# Designing a minibinder for a Bacteroidales metallophosphoesterase

The target is a metallophosphoesterase from Bacteroidales.

Target sequence: MGNHEFYKYYDIATLANGYCLEIRHNVHSYYNDTIHLDDTDIIVSTLWGHIPLQEAYFTESVISDFRRILYKGEKLTFAEFNKECERCVEFIQNAVIASRAKHKIVMTHHVPSFRMQHPKFANSKANGAFTVELEGYIQSCDIEYWIYGHSHYNVDMKIGNTQCVTNQLGYVFHNEHLTFNPGKFIELD

Starting binder: DDDDDEILAAISEDDLDDPNVRVIVNKVPSSSSSSSSVELMYINLRKTEGGKKRKIYPKIFEIV

Folding the sequences together gives this model.
Amino acid sequence: MGNHEFYKYYDIATLANGYCLEIRHNVHSYYNDTIHLDDTDIIVSTLWGHIPLQEAYFTESVISDFRRILYKGEKLTFAEFNKECERCVEFIQNAVIASRAKHKIVMTHHVPSFRMQHPKFANSKANGAFTVELEGYIQSCDIEYWIYGHSHYNVDMKIGNTQCVTNQLGYVFHNEHLTFNPGKFIELD
Amino acid sequence: DDDDDEILAAISEDDLDDPNVRVIVNKVPSSSSSSSSVELMYINLRKTEGGKKRKIYPKIFEIV
């Protein structure tokens, strides 16, 4: 049994930078925070996405986020979705600047560039719900690895000096698991 | 909340409380599915033989 019988509306206005909920000693829920592990900083953010105005009506009609997520007690709009993405990007940028770690890793739920998009979605009018284009920023920053999720599509590529990587199981019933590699690793010198 | 028990049940006993494993929980409803979307991002931090390098083993999956 999954948790679908206990689905709850999730109000993103309650999320603040530095939020951390400990579930177990090594299992945490974070919102916009940095995990400090020896010489490595892991900057964690949801990221969200950017929905252009011309796609807003369609995206809100087909993406369940806009039926299941609240903002200040009201159903989430594309505008508040985009503003939260802006806040996440600001957090990431500030955390990268503030970090003195030898290794800087960013981990996001959403996808940091359309370059990692599955070709079958190239003409979708809902892509902004999954992805925000950060190529320009990534080319200008000191991030060693950017680990991402959400897309259920496993593509690794380098943007500037940053290695964008993923290893998503996806949904087995959709055969999305075929590119998952249980032995996949990245190295930190 | 009630989701925490399902999250912990999805994590193997060998990984729970392993000092080299970090599990990051993303409690964001799935935008493309009727099922709940709790995404787990695993970080397993190992030093290589000789101790100069670390390996990170990312695994990303959702709890249905």

All structures and binding changes here are computational predictions, not laboratory measurements.

## L8->W + N26->Q

Problem: Binder L8 rests against target I23 and R24, while binder N26 grazes target H109. What happens when both grow?

Solution: Predicted affinity decreases, so the starting binder remains the incumbent, the best design so far. W8 touches target R24 and V27, while binder D4 and I11 lose their hold. Tryptophan may be too bulky here.

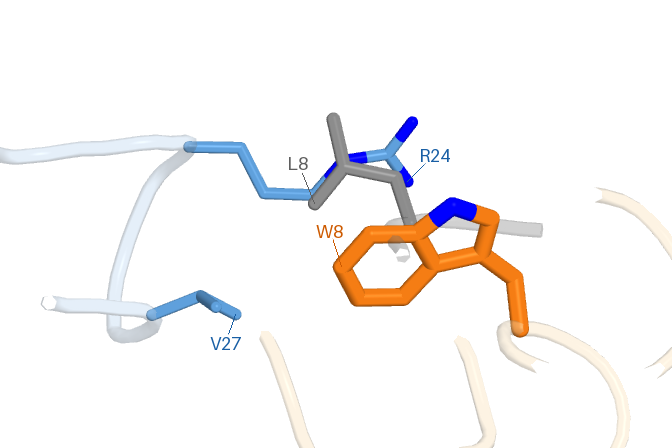
L8->W beside target R24 and V27, with the old binder overlaid on the new pose (old side chain gray, new orange, target blue). In every panel, a dashed line is a polar contact in that particular model; a bond that most other predictions lack is treated as absent in the text.

## N26->Q + Y42->M

Problem: Binder N26 only brushes target H109, and binder Y42 has no stable contact. How do glutamine and methionine fare?

Solution: Predicted binding is stronger, and this design becomes the incumbent. Q26 packs against target H109, and binder V25 gains a backbone hydrogen bond with target Y30. Glutamine's reach may help, though M42, still without steady contact, could contribute indirectly.

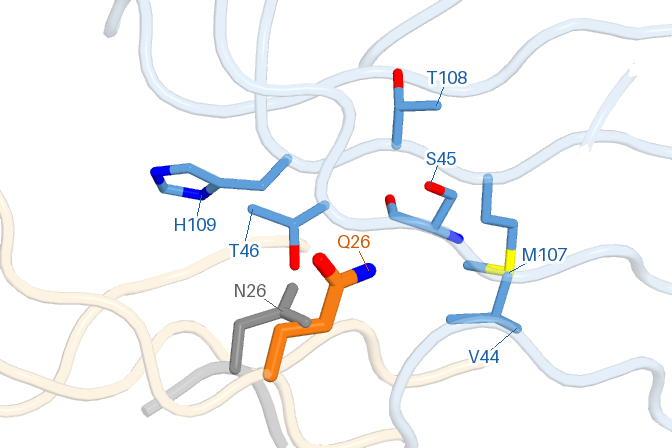
N26->Q near target V44, T46, M107 and H109.

## R22->I + S31->R

Problem: Binder R22 leans on target L37, and binder S31 makes a backbone hydrogen bond with target S64. Does relocating the positive charge matter?

Solution: Predicted affinity holds steady, and the incumbent stays. I22 keeps the old contact, and R31 reaches target F121, F130 and H150. Losses elsewhere, including the new backbone bond at binder V25, may offset this.

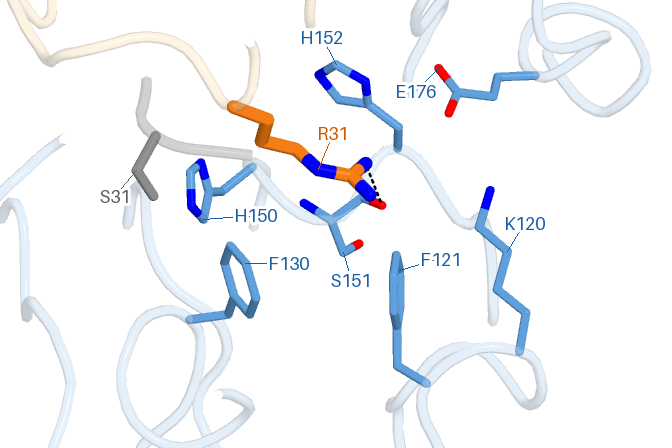
S31->R near target F121, F130, H150 and S151.

## D4->Y + V28->A

Problem: Binder D4 touches target I23, and binder V28 meets target T46, W48 and H109. What if one grows and the other shrinks?

Solution: The incumbent remains, with predicted binding about the same. Y4 adds target L21, while A28 retains only H109, so gain and loss may cancel.

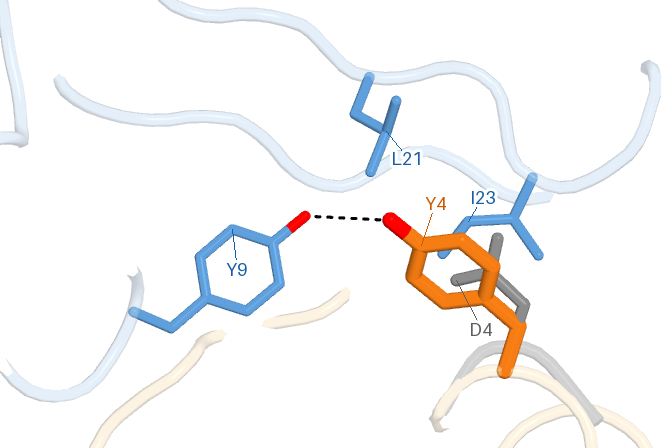
D4->Y beside target Y9, L21 and I23.

## D3->R + I60->L

Problem: Binder D3 forms a salt bridge with target K8. Binder I60 pairs its backbone with target N167 and L169 and packs against N167 and Q168. What do a reversed charge and an isomer do?

Solution: Predicted affinity is essentially unchanged, and neither change is kept. L60 reproduces isoleucine's contacts. R3 loses the salt bridge, which appears dispensable.

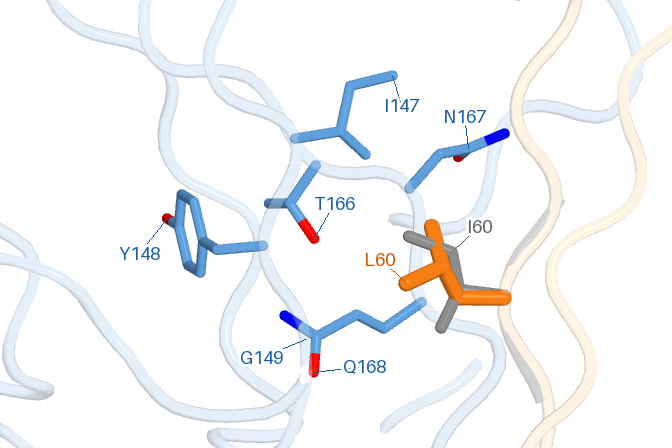
I60->L near target N167 and Q168.

## V21->I + V25->L

Problem: Binder V21 makes a backbone hydrogen bond with target N26. Binder V25 pairs with target H28 and Y30 and packs against H28 and S29. What comes of enlarging both?

Solution: Predicted binding is weaker, so the incumbent stands. The backbone bonds survive and L25 adds target V27, but binder R22 loses target L37. Valine's branching near the backbone may suit this strand better than leucine does.

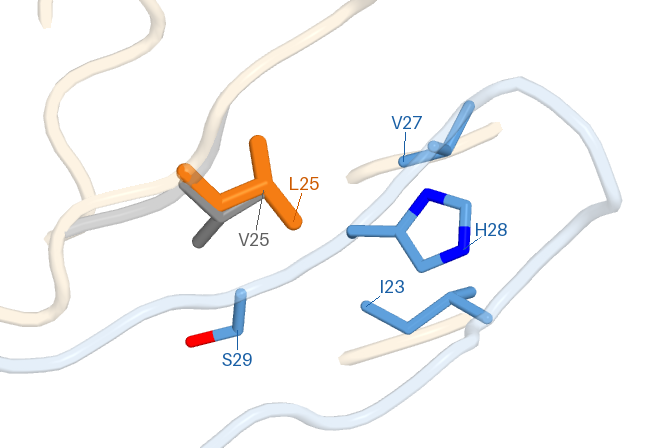
V25->L among target I23, V27, H28 and S29.

## I24->V + E62->N

Problem: Binder I24 sits among target Y30, I35, V44 and M107, and binder E62 hydrogen-bonds to target H152 and Y171. How do shorter side chains compare?

Solution: Little changes in predicted affinity, and the incumbent stays. V24 gives up I35, and N62 gives up Y171. Both keep their other partners, which may be enough.

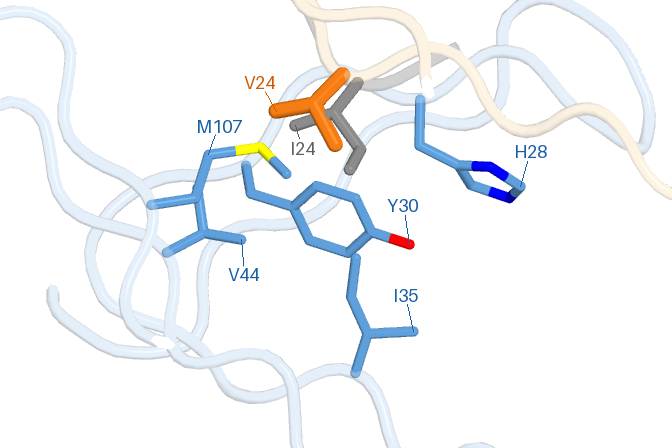
I24->V near target Y30, I35, V44 and M107.

## S35->P + K53->T

Problem: Binder S35 skims target R68. Binder K53 touches target E187 and forms a salt bridge with D189. What follows from proline and threonine?

Solution: Predicted affinity decreases, and the design is dropped. The pose shifts, and neither new residue holds a steady contact. The lost charge pair could be responsible, as could proline, which lacks the backbone NH used in strand pairing.

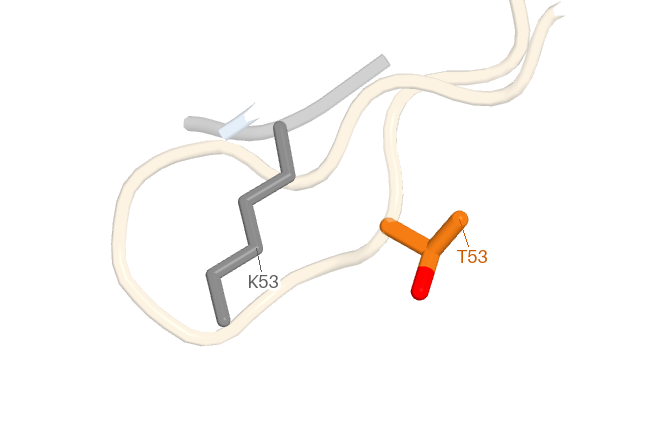
K53->T, with the old binder overlaid on the new pose and no target residue close enough to draw.

## D4->V + V25->D

Problem: Binder D4 touches target I23, while binder V25 pairs with target H28 and Y30 and lies against S29. Can aspartate and valine trade places?

Solution: The swap weakens predicted binding and is discarded. V4 still touches target I23, and D25 keeps the pairing and hydrogen-bonds to target S29. Aspartate favors strands poorly and is costly to bury, so this design may also miss V25.

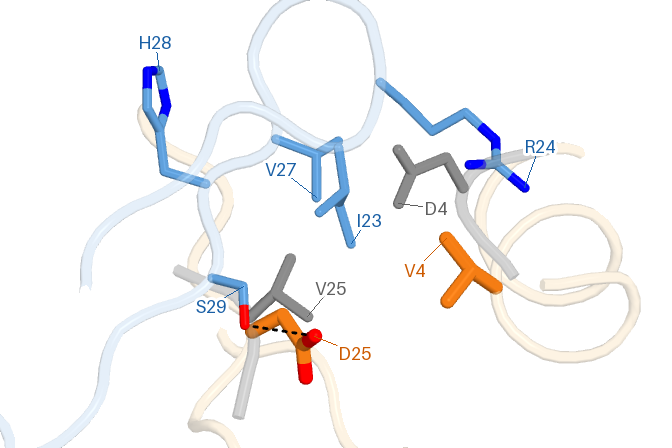
V25->D + D4->V near target I23, R24, H28 and S29.

## V23->W + L45->A

Problem: Binder V23 pairs with target N26 and H28 and rests on V27. Binder L45 lightly touches target L37. Does size matter at either spot?

Solution: Predicted affinity stays level, leaving the incumbent in place. Both replacements keep the same partners. Position 23 probably works mainly through its backbone.

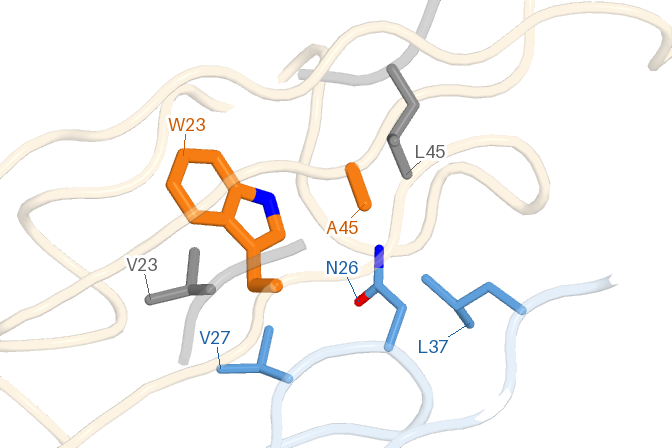
V23->W + L45->A with target N26, V27 and L37.

## S31->G + Y57->H

Problem: Binder S31 has a backbone hydrogen bond with target S64, and binder Y57 lies against target G183 and F185. What do glycine and a smaller ring offer?

Solution: Predicted binding is comparable, so neither is adopted. G31 still bonds to target S64, while H57 keeps F185 and bonds to the backbone of target K184. The main interactions seem preserved.

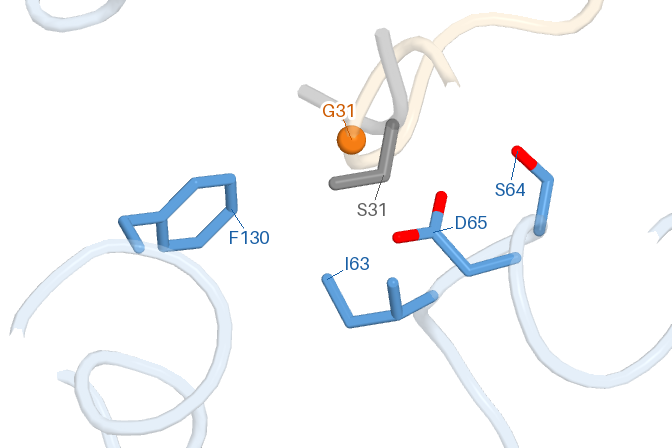
S31->G near target I63, S64, D65 and F130.

## D15->A + V64->F

Problem: Binder D15 makes a backbone hydrogen bond with target N26, and binder V64 grazes target Y171. How do alanine and phenylalanine do?

Solution: The incumbent holds, as predicted affinity hardly moves. A15 keeps the bond, which evidently needs no aspartate, and F64 finds no lasting partner.

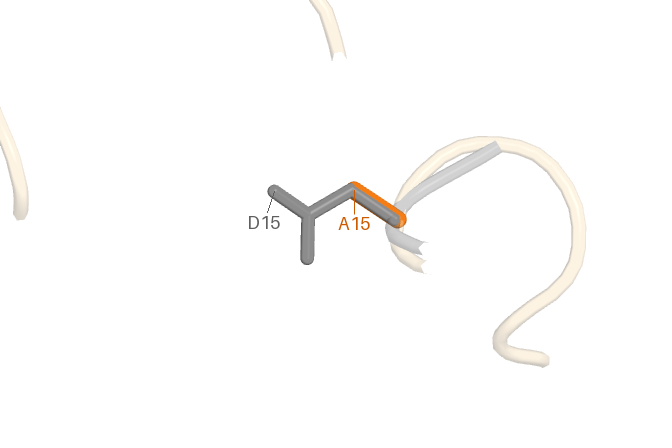
D15->A, with no target residue close enough to draw.

## L8->N + I24->F

Problem: Binder L8 covers target I23 and R24, and binder I24 contacts target Y30, I35, V44 and M107. What happens with an amide and a ring?

Solution: Predicted binding is weaker, and both changes are left behind. N8 hydrogen-bonds to target R24 but loses I23, and binder D4 and I11 lose their contacts, as they did with W8. Leucine may seat the helix best. F24 keeps isoleucine's partners, though crowding remains possible.

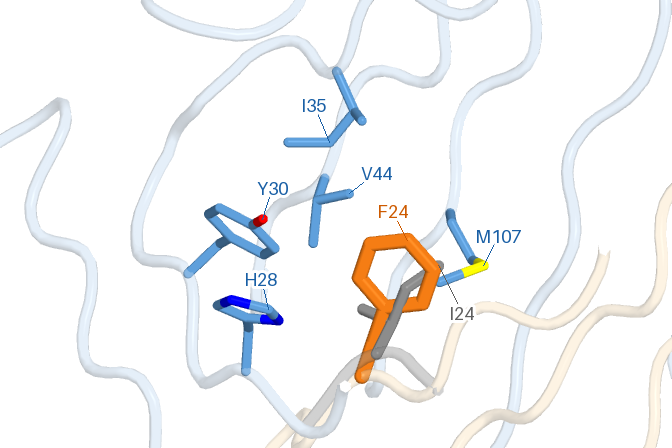
I24->F among target Y30, I35, V44 and M107.

## D3->A + I60->T

Problem: Binder D3 pairs its charge with target K8. Binder I60 bonds to the backbone of target N167 and L169 and packs against N167 and Q168. What if both get smaller?

Solution: Predicted affinity increases, giving a new incumbent. A3 has no steady contact, and T60 keeps the backbone bonds and Q168. Elsewhere, binder I7 meets target I23, and binder Q26 bonds to the backbone of target T46. Alanine suits helices and threonine suits strands, but their contributions cannot be separated.

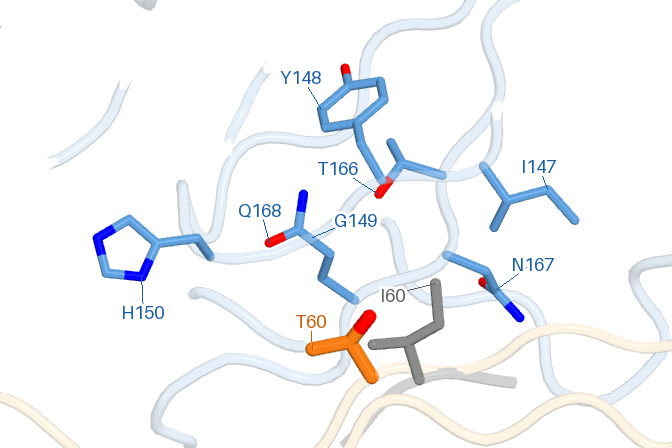
I60->T near target G149, H150, N167 and Q168.

## K27->M + S35->P

Problem: Binder K27 brushes target Y10, L21 and S29, while binder S35 now has no stable partner. What do methionine and proline bring?

Solution: Predicted affinity decreases sharply, so the incumbent stays. M27 adds a faint contact with target F6, and P35 grazes target R68, which hardly explains the drop. Both P35 designs lose ground, hinting at backbone strain, although M27 may share the blame.

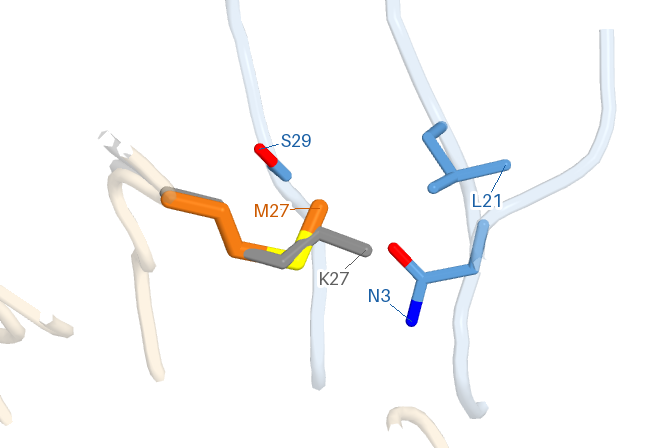
K27->M near target N3, L21 and S29.

## I24->Q + E39->Q

Problem: Binder I24 now packs against target Y30, I35 and I42, and binder E39 hydrogen-bonds to target H109. How does glutamine serve at both?

Solution: Predicted binding is far weaker, and the design is set aside. Q24 bonds to the backbone of target Y30, and Q39 keeps H109 while adding target M107 and T108. Burying a polar amide among position 24's hydrophobic neighbors probably costs more than these contacts repay.

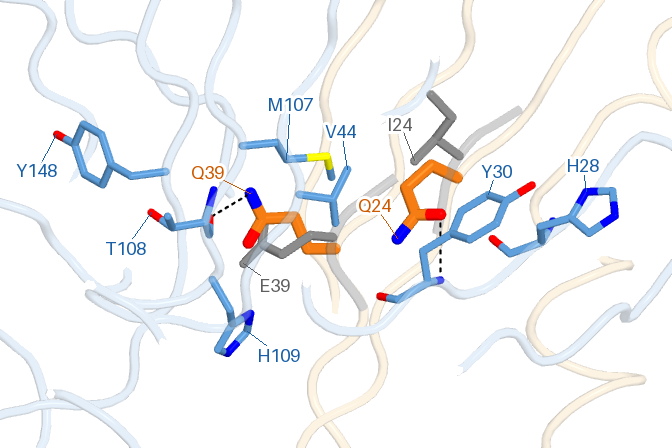
I24->Q + E39->Q near target Y30, V44, M107, T108 and H109.

## S36->N + E39->S

Problem: Binder S36 has no steady contact, and binder E39 both touches and hydrogen-bonds to target H109. What do asparagine and serine change?

Solution: Predicted affinity is similar, and the incumbent remains. N36 finds no partner, and S39 keeps the hydrogen bond. Position 39 apparently needs no charge, which points toward Q24 as the previous design's problem.

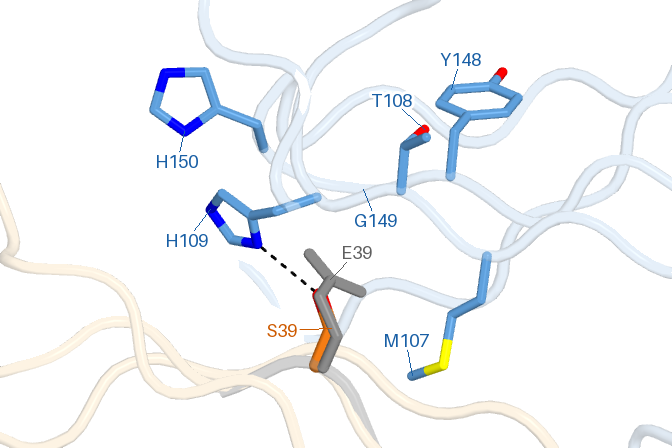
E39->S near target M107, T108, H109 and H150.

## What the predictions favor

The best design carries D3->A + N26->Q + Y42->M + I60->T. Its modelled interface is confident, and its predicted binding is far stronger than the starting binder's.

Final binder: DDADDEILAAISEDDLDDPNVRVIVQKVPSSSSSSSSVELMMINLRKTEGGKKRKIYPKTFEIV

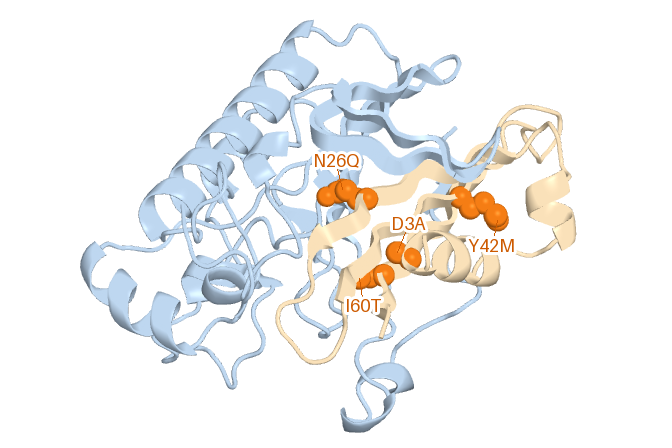
The final complex, with the target pale blue, the binder pale orange and changed side chains as orange spheres.

The predictions favor strand pairing at separate sites. Binder V23 and V25 pair with target N26, H28 and Y30, while binder R54, I56 and T60 pair with target L188, I186, N167 and L169.

Among binder side chains, they favor leucine at 8 against target I23, isoleucine or valine at 24 beside target Y30, and valine at 25. Glutamine at 26 and threonine at 60 belong to the best design, though each arrived with another change. Position 39 can be acidic or small and polar, keeping a hydrogen bond to target H109. Binder K53 and R54 supply positive charge near target D189, D38 and D39.

Since changes came in pairs, the warnings are tentative. Predicted binding is weaker in designs with tryptophan or asparagine at binder position 8, phenylalanine or glutamine at 24, leucine or aspartate at 25, or proline at 35.